The target is an HxlR family transcriptional regulator from Bacteroidota: MPVVIACRQNMIAIQDTLDVISGKWRIPIIVCLTMRPELSFTELKEELVYISAKVLSAELRFMEENNLVSREVKKTTTLTVKYSLTAYGRTLERLLFSLMDWGLTHRVQITGKQALEVSNEDYINALRANLPPVVPGIV

The starting binder is a nanobody: QVQLQESGGGLVQAGGSLRLSCAASGNISGINAVGWYRQAPGKEREFVAGINRFGTSYADSVKGRFTISRDNAKNTVYLQMNSLKPEDTAVYYCAAGESYSDLDYWGQGTQVTVSS

A model of the two together, with the target as the first chain:
Amino acid sequence: MPVVIACRQNMIAIQDTLDVISGKWRIPIIVCLTMRPELSFTELKEELVYISAKVLSAELRFMEENNLVSREVKKTTTLTVKYSLTAYGRTLERLLFSLMDWGLTHRVQITGKQALEVSNEDYINALRANLPPVVPGIV
Amino acid sequence: QVQLQESGGGLVQAGGSLRLSCAASGNISGINAVGWYRQAPGKEREFVAGINRFGTSYADSVKGRFTISRDNAKNTVYLQMNSLKPEDTAVYYCAAGESYSDLDYWGQGTQVTVSS
């Protein structure tokens, strides 16, 4: 197989991944669901400051349709609906950890601080200070 | 081959405090999430608090009263329980794994009893 064809096929797979996890709310919702065994709609909305109920509902429907999230009606003291990651959805956790690890390393590169000490404010300020470029040929 | 040992449970009056510990031993390299669960008599086991690489999380019933933290040098996770209520009476279990969806290791549990 020519190198150009193999590279294009691999880029299609990466694009498929981006299609699933892209958007303002997709990754934040997945992260919330990794932080608790299950969450109600209201609990998710409270954790995701400024998300509208309409957007959250649409995002959860998309994830359910893609077998990333399961929706379960609980028969406790009150009837409640809970959301959790499916077994398939859980496979994204390692990807998200890898993204976070790279992002923390990148923040250290930009700010010069230890990864665990870098706040979002530090990162934004470093970007405003016209940071050095990433070395392109190493990736 | 991870062993979890809870400690710090006991009897306390309402409004009091306890600190639970979960010490991990063995090959902990795959442990990325630790959670506290509790089970009162006749009830299902429920999530209380957890810590993973993204941060900490709490059940609504304990927010503002309980704090989870960890000491990586000691491979120990703590649950500081303040303003305890009789409703907090339960056996508290520590659980650990790669994620909250993969909590493969469980401690034996420690009893917390809150008297009125």
């Amino acid at each position: 197989m020519p190198v150009v064809i193999a590279c294009r096929q691999n880029m299609i797979a990466i694009q498929d991944t981006l299609d699933v996890i892209s958007g303002k709310w997709r990754i934040p919702i997945i992260v919330c669901l990794t932080m608790r065994p299950e969450l109600s709609f209201t609990e998710l909305k409270e954790e995701l400051v400024y998300i509208s109920a309409k957007v959250l509902s649409a995002e959860l429907r998309f994830m359910e349709e893609n077998n990333l999230v399961s929706r379960e009606v609980k028969k406790t003291t009150t009837l409640t609906v809970k959301y959790s990651l499916t077994a398939y959805g859980r496979t994204l956790e390692r990807l998200l950890f890898s993204l976070m690890d790279w992002g923390l390393t990148h923040r250290v590169q930009i700010t010069g601080k230890q990864a665990l000490e870098v706040s979002n404010e530090d990162y934004i300020n470093a970007l405003r200070a016209n940071l050095p470029p990433v070395v392109p040929g190493i990736v | 081959q991870v062993q979890l040992q809870e400690s710090g449970g006991g009897l306390v009056q309402a409004g009091g405090s306890l600190r639970l510990s979960c010490a991990a031993s063995g090959n902990i390299s795959g442990i990325n999430a630790v959670g506290w669960y509790r089970q009162a008599p006749g009830k299902e086991r429920e999530f209380v608090a957890g810590i993973n690489r993204f941060g900490t999380s709490y059940a609504d019933s304990v927010k503002g009263r309980f704090t989870i933290s960890r000491d990586n040098a000691k491979n120990t996770v703590y649950l500081q329980m303040n303003s305890l209520k009789p409703e907090d009476t339960a056996v508290y279990y520590c659980a650990a794994g790669e994620s909250y969806s993969d909590l493969d290791y469980w401690g034996q549990g420690t009893q917390v009893t809150v008297s009125s």

The site on the target is mostly helical. It includes Val31, Thr34 and Met35, the loop residues Arg36 and Pro37, Ser84 on a strand, and a helical stretch from Arg90 to Asp101. Numbering is sequential along each chain, not by an antibody scheme. All structures and changes in binding here are computed predictions, not measurements.

## Round 1: positions 56 and 58

What do methionine in place of Thr56 and arginine in place of Tyr58 do in the binder's CDR2 loop?

Result: Predicted binding is improved, and this becomes the working design. The starting nanobody has no reliable placement, whereas now Arg58 makes a backbone hydrogen bond to target Arg36 and Met56 grazes target Met35. Neither change can be credited alone.

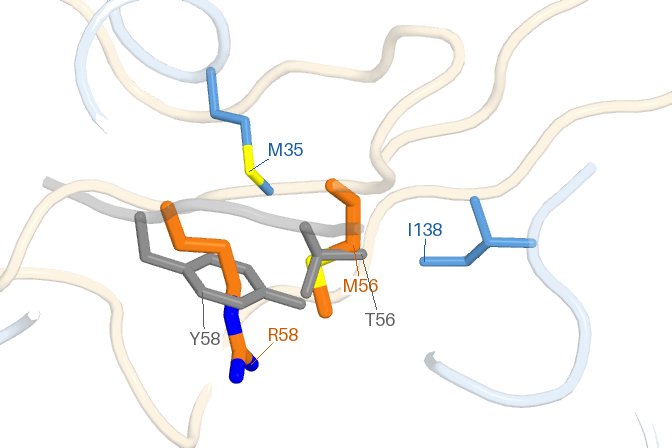
Methionine replaces Thr56 and arginine replaces Tyr58 near target Met35 and Ile138, with old side chains gray, new ones orange and target residues blue. Only one of the repeated predictions is pictured each time, with dashes for its possible hydrogen bonds; the text follows the consensus of the predictions, so the two can differ.

## Round 2: position 52

How does methionine fare in place of Asn52, in CDR2?

Result: Predicted binding is greatly reduced, so Asn52 stays. Asparagine hydrogen-bonds to the backbone of target Thr34. Methionine's side chain cannot donate such a bond, which may be why the model no longer places the binder confidently.

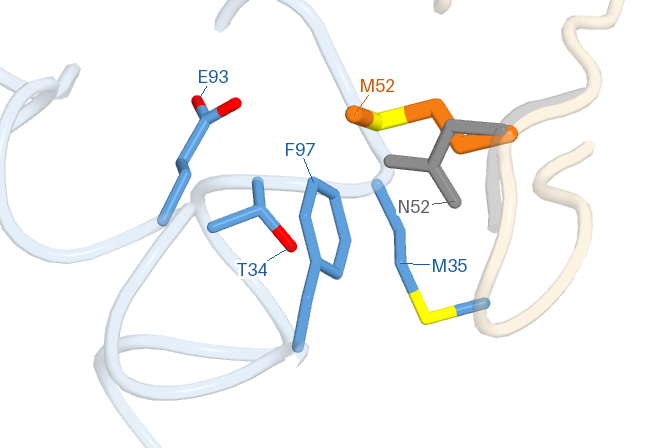
Methionine in place of Asn52, overlaid on the earlier pose, with target Thr34, Met35, Glu93 and Phe97.

## Round 3: position 57

What about leucine in place of Ser57, also in CDR2?

Result: The change is predicted to be very harmful and is dropped. Serine lies against target Met35 and Arg36 and hydrogen-bonds to the Met35 backbone. With leucine no dependable pose emerges, suggesting that this spot suits a small polar residue.

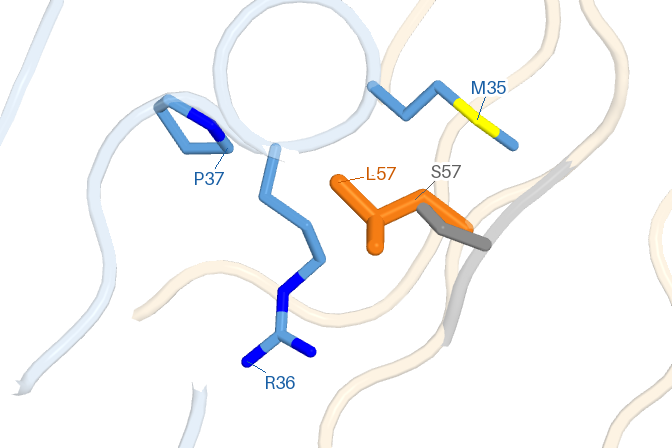
Leucine in place of Ser57, overlaid on the earlier pose, with target Met35, Arg36 and Pro37.

## Round 4: position 100

What happens with isoleucine in place of Tyr100, in the binder's CDR3 loop?

Result: Predicted binding is greatly improved, and Ile100 joins the working design. Both side chains touch target Thr34 through Pro37, so these contacts do not explain the gain. Perhaps the smaller, branched residue lets the binder seat better. The pose shifts and binder Asn52 gains a hydrogen bond to target Thr34, although some contacts go, including binder Ser57's bond to the target Met35 backbone.

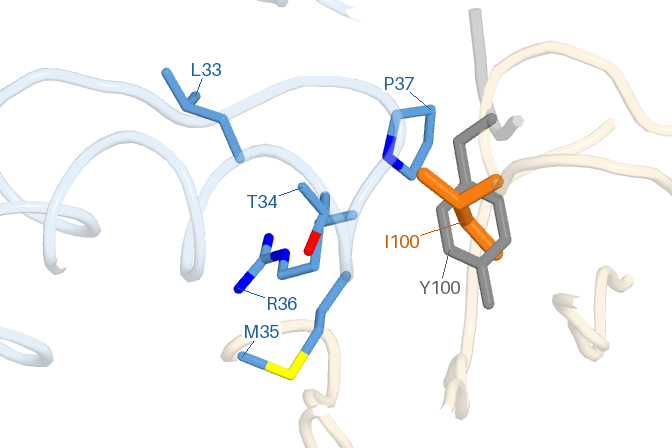
Isoleucine in place of Tyr100, with target Leu33 through Pro37.

## Round 5: positions 55 and 101

What follows from glutamine in place of Gly55 in CDR2, with glycine in place of Ser101 in CDR3?

Result: The variant is far less likely to bind, by the model, and is set aside. Gln55 rests on target Met35, which glycine only brushes, but Gly101 gives up most of serine's contact with target Arg90. The binder moves, and its Arg58 loses the bond to target Arg36. Either change could be responsible.

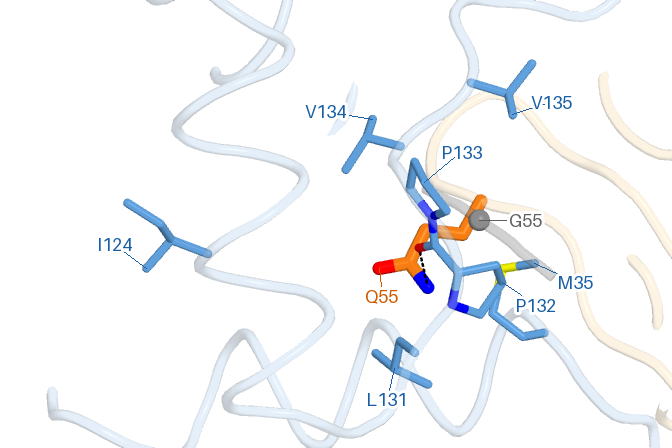
Glutamine in place of Gly55, with target Met35, Ile124 and Leu131 through Val135.

## Round 6: positions 54 and 100

How does the binder respond to tryptophan in place of Phe54 in CDR2 and leucine in place of Ile100?

Result: Predicted binding is sharply reduced, and neither is kept. Phe54 sits against target Val31, Thr34, Leu96, Phe97 and Met100. Tryptophan covers most of this largely hydrophobic patch and adds hydrogen bonds to target Thr34 and Glu93. However, Leu100 retains only target Met35, and binder Asn52 loses its newer bond to target Thr34. These losses may outweigh the additions.

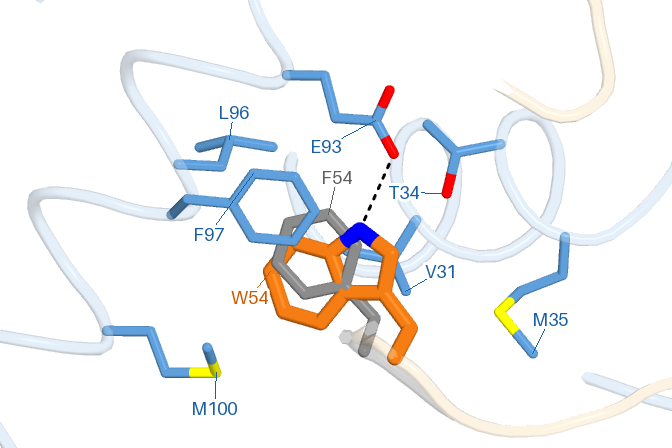
Tryptophan in place of Phe54, with target Val31, Thr34, Glu93, Leu96, Phe97 and Met100.

## Round 7: positions 50 and 53

What do leucine in place of Gly50 and isoleucine in place of Arg53 bring to CDR2?

Result: The pair is predicted to be very harmful, so the working design stands. Leu50 makes fuller contact with target Met35 than glycine does, but the pose shifts and binder Ile100 leaves that residue. Ile53 still touches target Phe97 but lacks arginine's salt bridge to target Asp101, plausibly part of the cost.

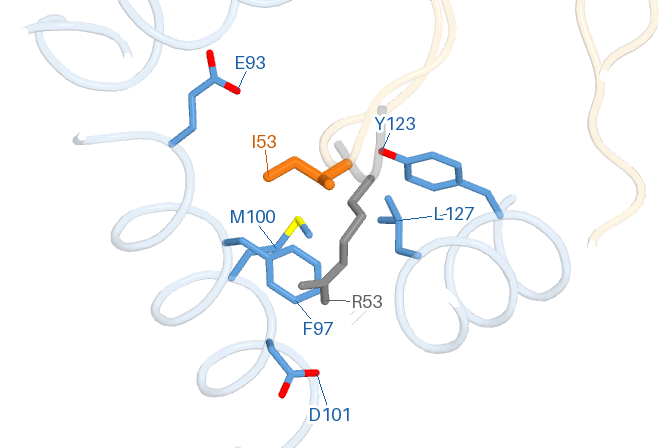
Isoleucine in place of Arg53, with target Glu93, Phe97, Met100 and Asp101.

## Round 8: position 101

What is the effect of lysine in place of Ser101, in CDR3?

Result: The change is predicted to be helpful and is carried forward. Serine touches only target Arg90, while the longer lysine also reaches target Pro37 and hydrogen-bonds to target Ser84. Binder Asp102 gains a salt bridge to that same arginine. These additions seem to offset having lysine's positive charge near another.

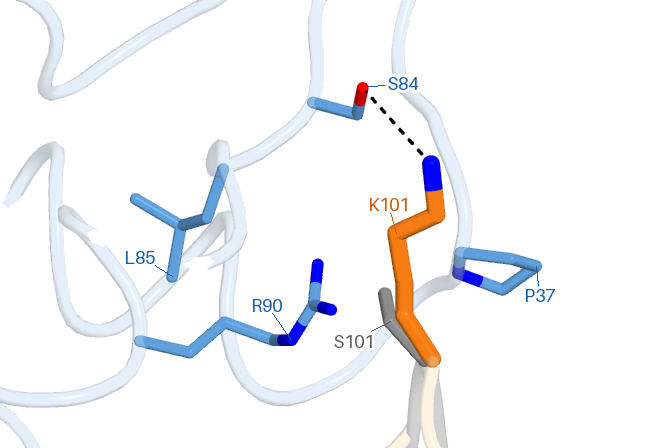
Lysine in place of Ser101, with target Pro37, Ser84, Leu85 and Arg90.

## Round 9: positions 55 and 100

What if the binder carries alanine in place of Gly55 and tyrosine in place of Ile100?

Result: By the model, it is much less likely to bind, and both changes are discarded. Ile100's contact with target Thr34 through Pro37 gives way to an uncertain pose. Tyrosine undoes round 4 and probably contributes, but alanine's share is unknown.

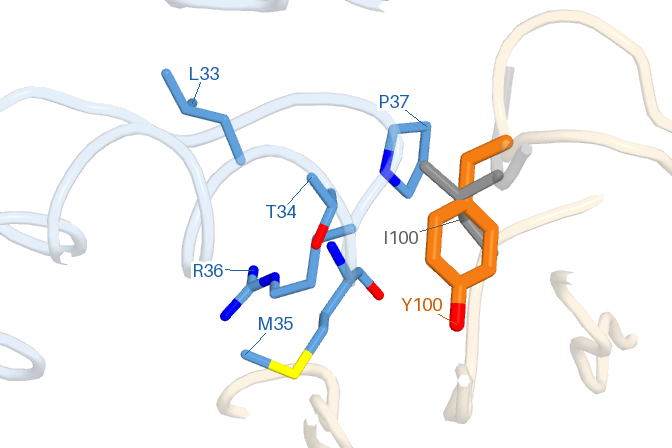
Tyrosine in place of Ile100, overlaid on the earlier pose, with target Leu33 through Pro37.

## Round 10: position 52

How does serine do in place of the binder's Asn52?

Result: Predicted binding is greatly reduced, and asparagine remains. Serine touches and hydrogen-bonds to target Thr34 but lacks asparagine's bond to its backbone. Together with round 2, this suggests that the position needs the amide's reach as well as polarity.

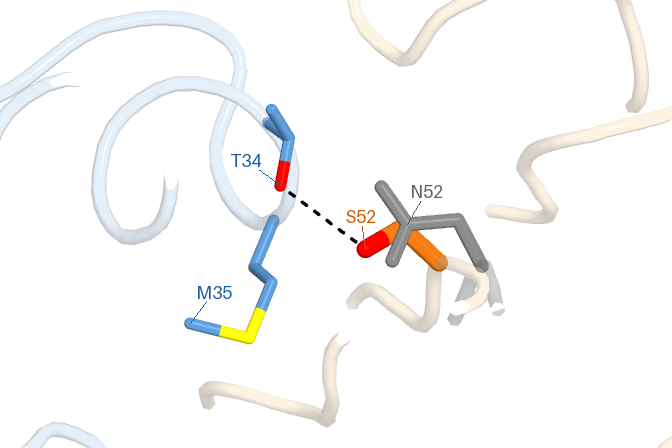
Serine in place of Asn52, with target Thr34 and Met35.

## Round 11: position 53

What comes of tyrosine in place of the binder's Arg53?

Result: This is predicted to be harmful, so arginine is retained. Tyrosine keeps the contact with target Phe97 but loses target Met100 and the salt bridge to target Asp101. A neutral ring apparently cannot replace a long chain with a charged tip.

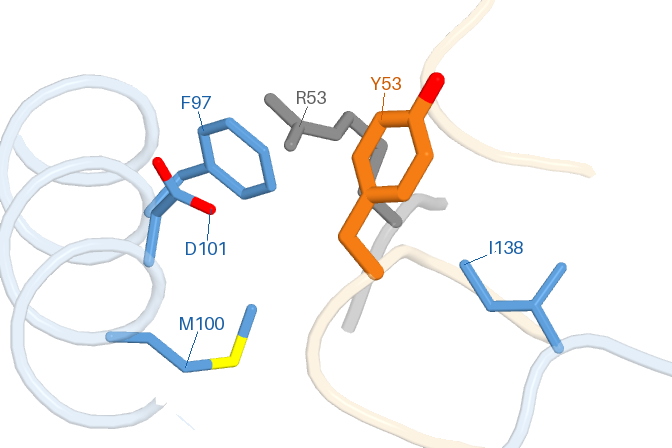
Tyrosine in place of Arg53, with target Phe97, Met100, Asp101 and Ile138.

## Round 12: positions 52 and 59

What happens in CDR2 with histidine in place of Asn52 and tryptophan in place of Ala59?

Result: Binding is far less likely, by the model, and neither change is adopted. Beforehand, Asn52 bonds to target Thr34 and Ala59 skims target Arg36. Afterward, the binder cannot be placed reliably. Losing asparagine is a plausible cause, though tryptophan's bulk may also matter.

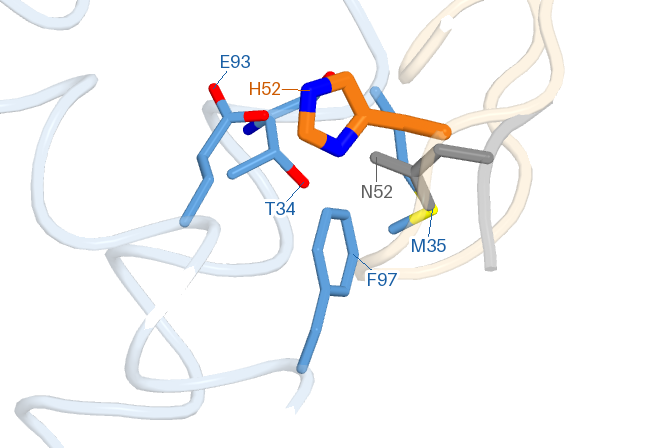
Histidine in place of Asn52, overlaid on the earlier pose, with target Thr34, Met35, Glu93 and Phe97.

## Round 13: positions 53 and 101

How does the binder fare with isoleucine in place of Arg53 and serine in place of Lys101?

Result: Predicted binding is much reduced, leaving the working design as it is. In a shifted pose, Ile53 reaches target Tyr123 and Leu127 but cannot pair with target Asp101. Ser101 loses target Pro37 and Ser84, while binder Ser99 and Asp102 lose their bonds to target Arg90. The new contacts seem a poor trade for these polar links.

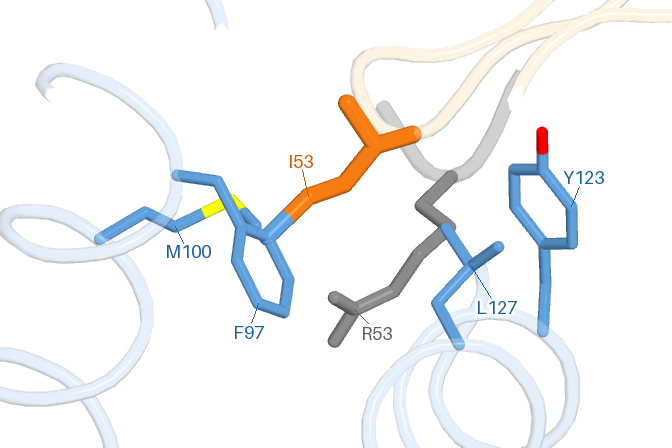
Isoleucine in place of Arg53, the old binder overlaid on the new pose, with target Phe97, Met100, Tyr123 and Leu127.

## Round 14: position 55

What does asparagine do in place of the binder's Gly55?

Result: The variant is less likely to bind, by the model, and glycine stays. Asparagine makes more contact with target Met35, so contacts do not explain the decline. The loop may need a backbone shape that glycine adopts more easily.

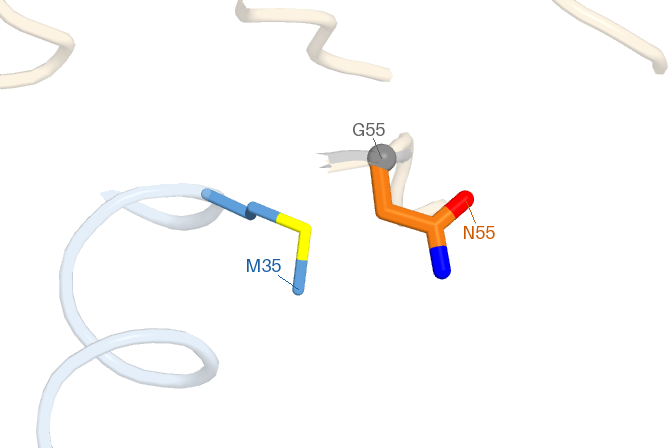
Asparagine in place of Gly55, with target Met35.

## Round 15: position 100

What about leucine in place of the binder's Ile100, on its own?

Result: Predicted binding is reduced, so isoleucine is kept. As in round 6, leucine holds target Met35 but loses Thr34, Arg36 and Pro37. The side chains are isomers, so the position of the branch probably decides the fit.

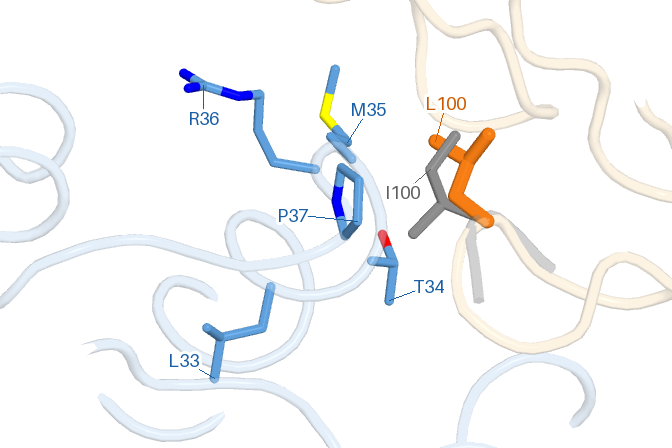
Leucine in place of Ile100, with target Leu33 through Pro37.

## What this target wants

The best design comes from round 8 and carries Met56, Arg58, Ile100 and Lys101. Its interface is confidently modelled, and predicted binding is greatly improved over the start.

Its sequence is: QVQLQESGGGLVQAGGSLRLSCAASGNISGINAVGWYRQAPGKEREFVAGINRFGMSRADSVKGRFTISRDNAKNTVYLQMNSLKPEDTAVYYCAAGESIKDLDYWGQGTQVTVSS

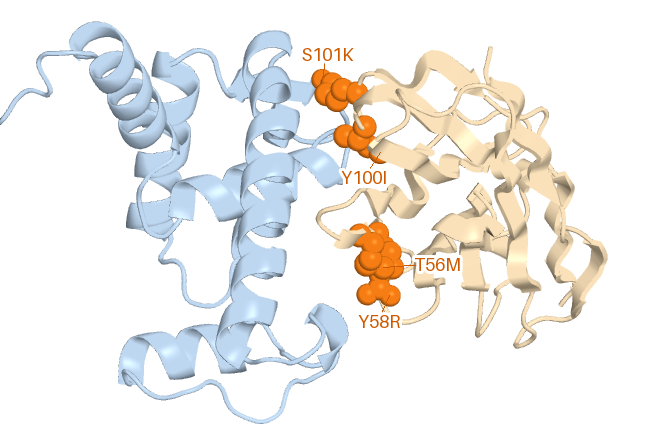
The whole final complex, with the target pale blue, the binder pale orange and side chains that differ from the start as orange spheres.

In CDR2, the predictions favor asparagine at 52 to hydrogen-bond with target Thr34, arginine at 53 to pair with target Asp101, and a small serine at 57 beside target Met35. Binder Phe54 covers the hydrophobic patch around target Phe97, and binder Arg58 bonds to target Arg36, though neither is tested alone.

In CDR3, they favor isoleucine at 100 against target Thr34 through Pro37 and lysine at 101 reaching target Ser84, with binder Ser99 and Asp102 holding target Arg90. The unchanged framework adds Phe47 against the target loop, plus salt bridges from binder Asp60 to target Arg36 and binder Lys63 to target Glu47.

The predictions argue against replacing the binder's Asn52 or Gly55, removing the charge at 53, or putting leucine at 57 or leucine or tyrosine at 100. Extra packing on target Met35 does not by itself improve predicted binding.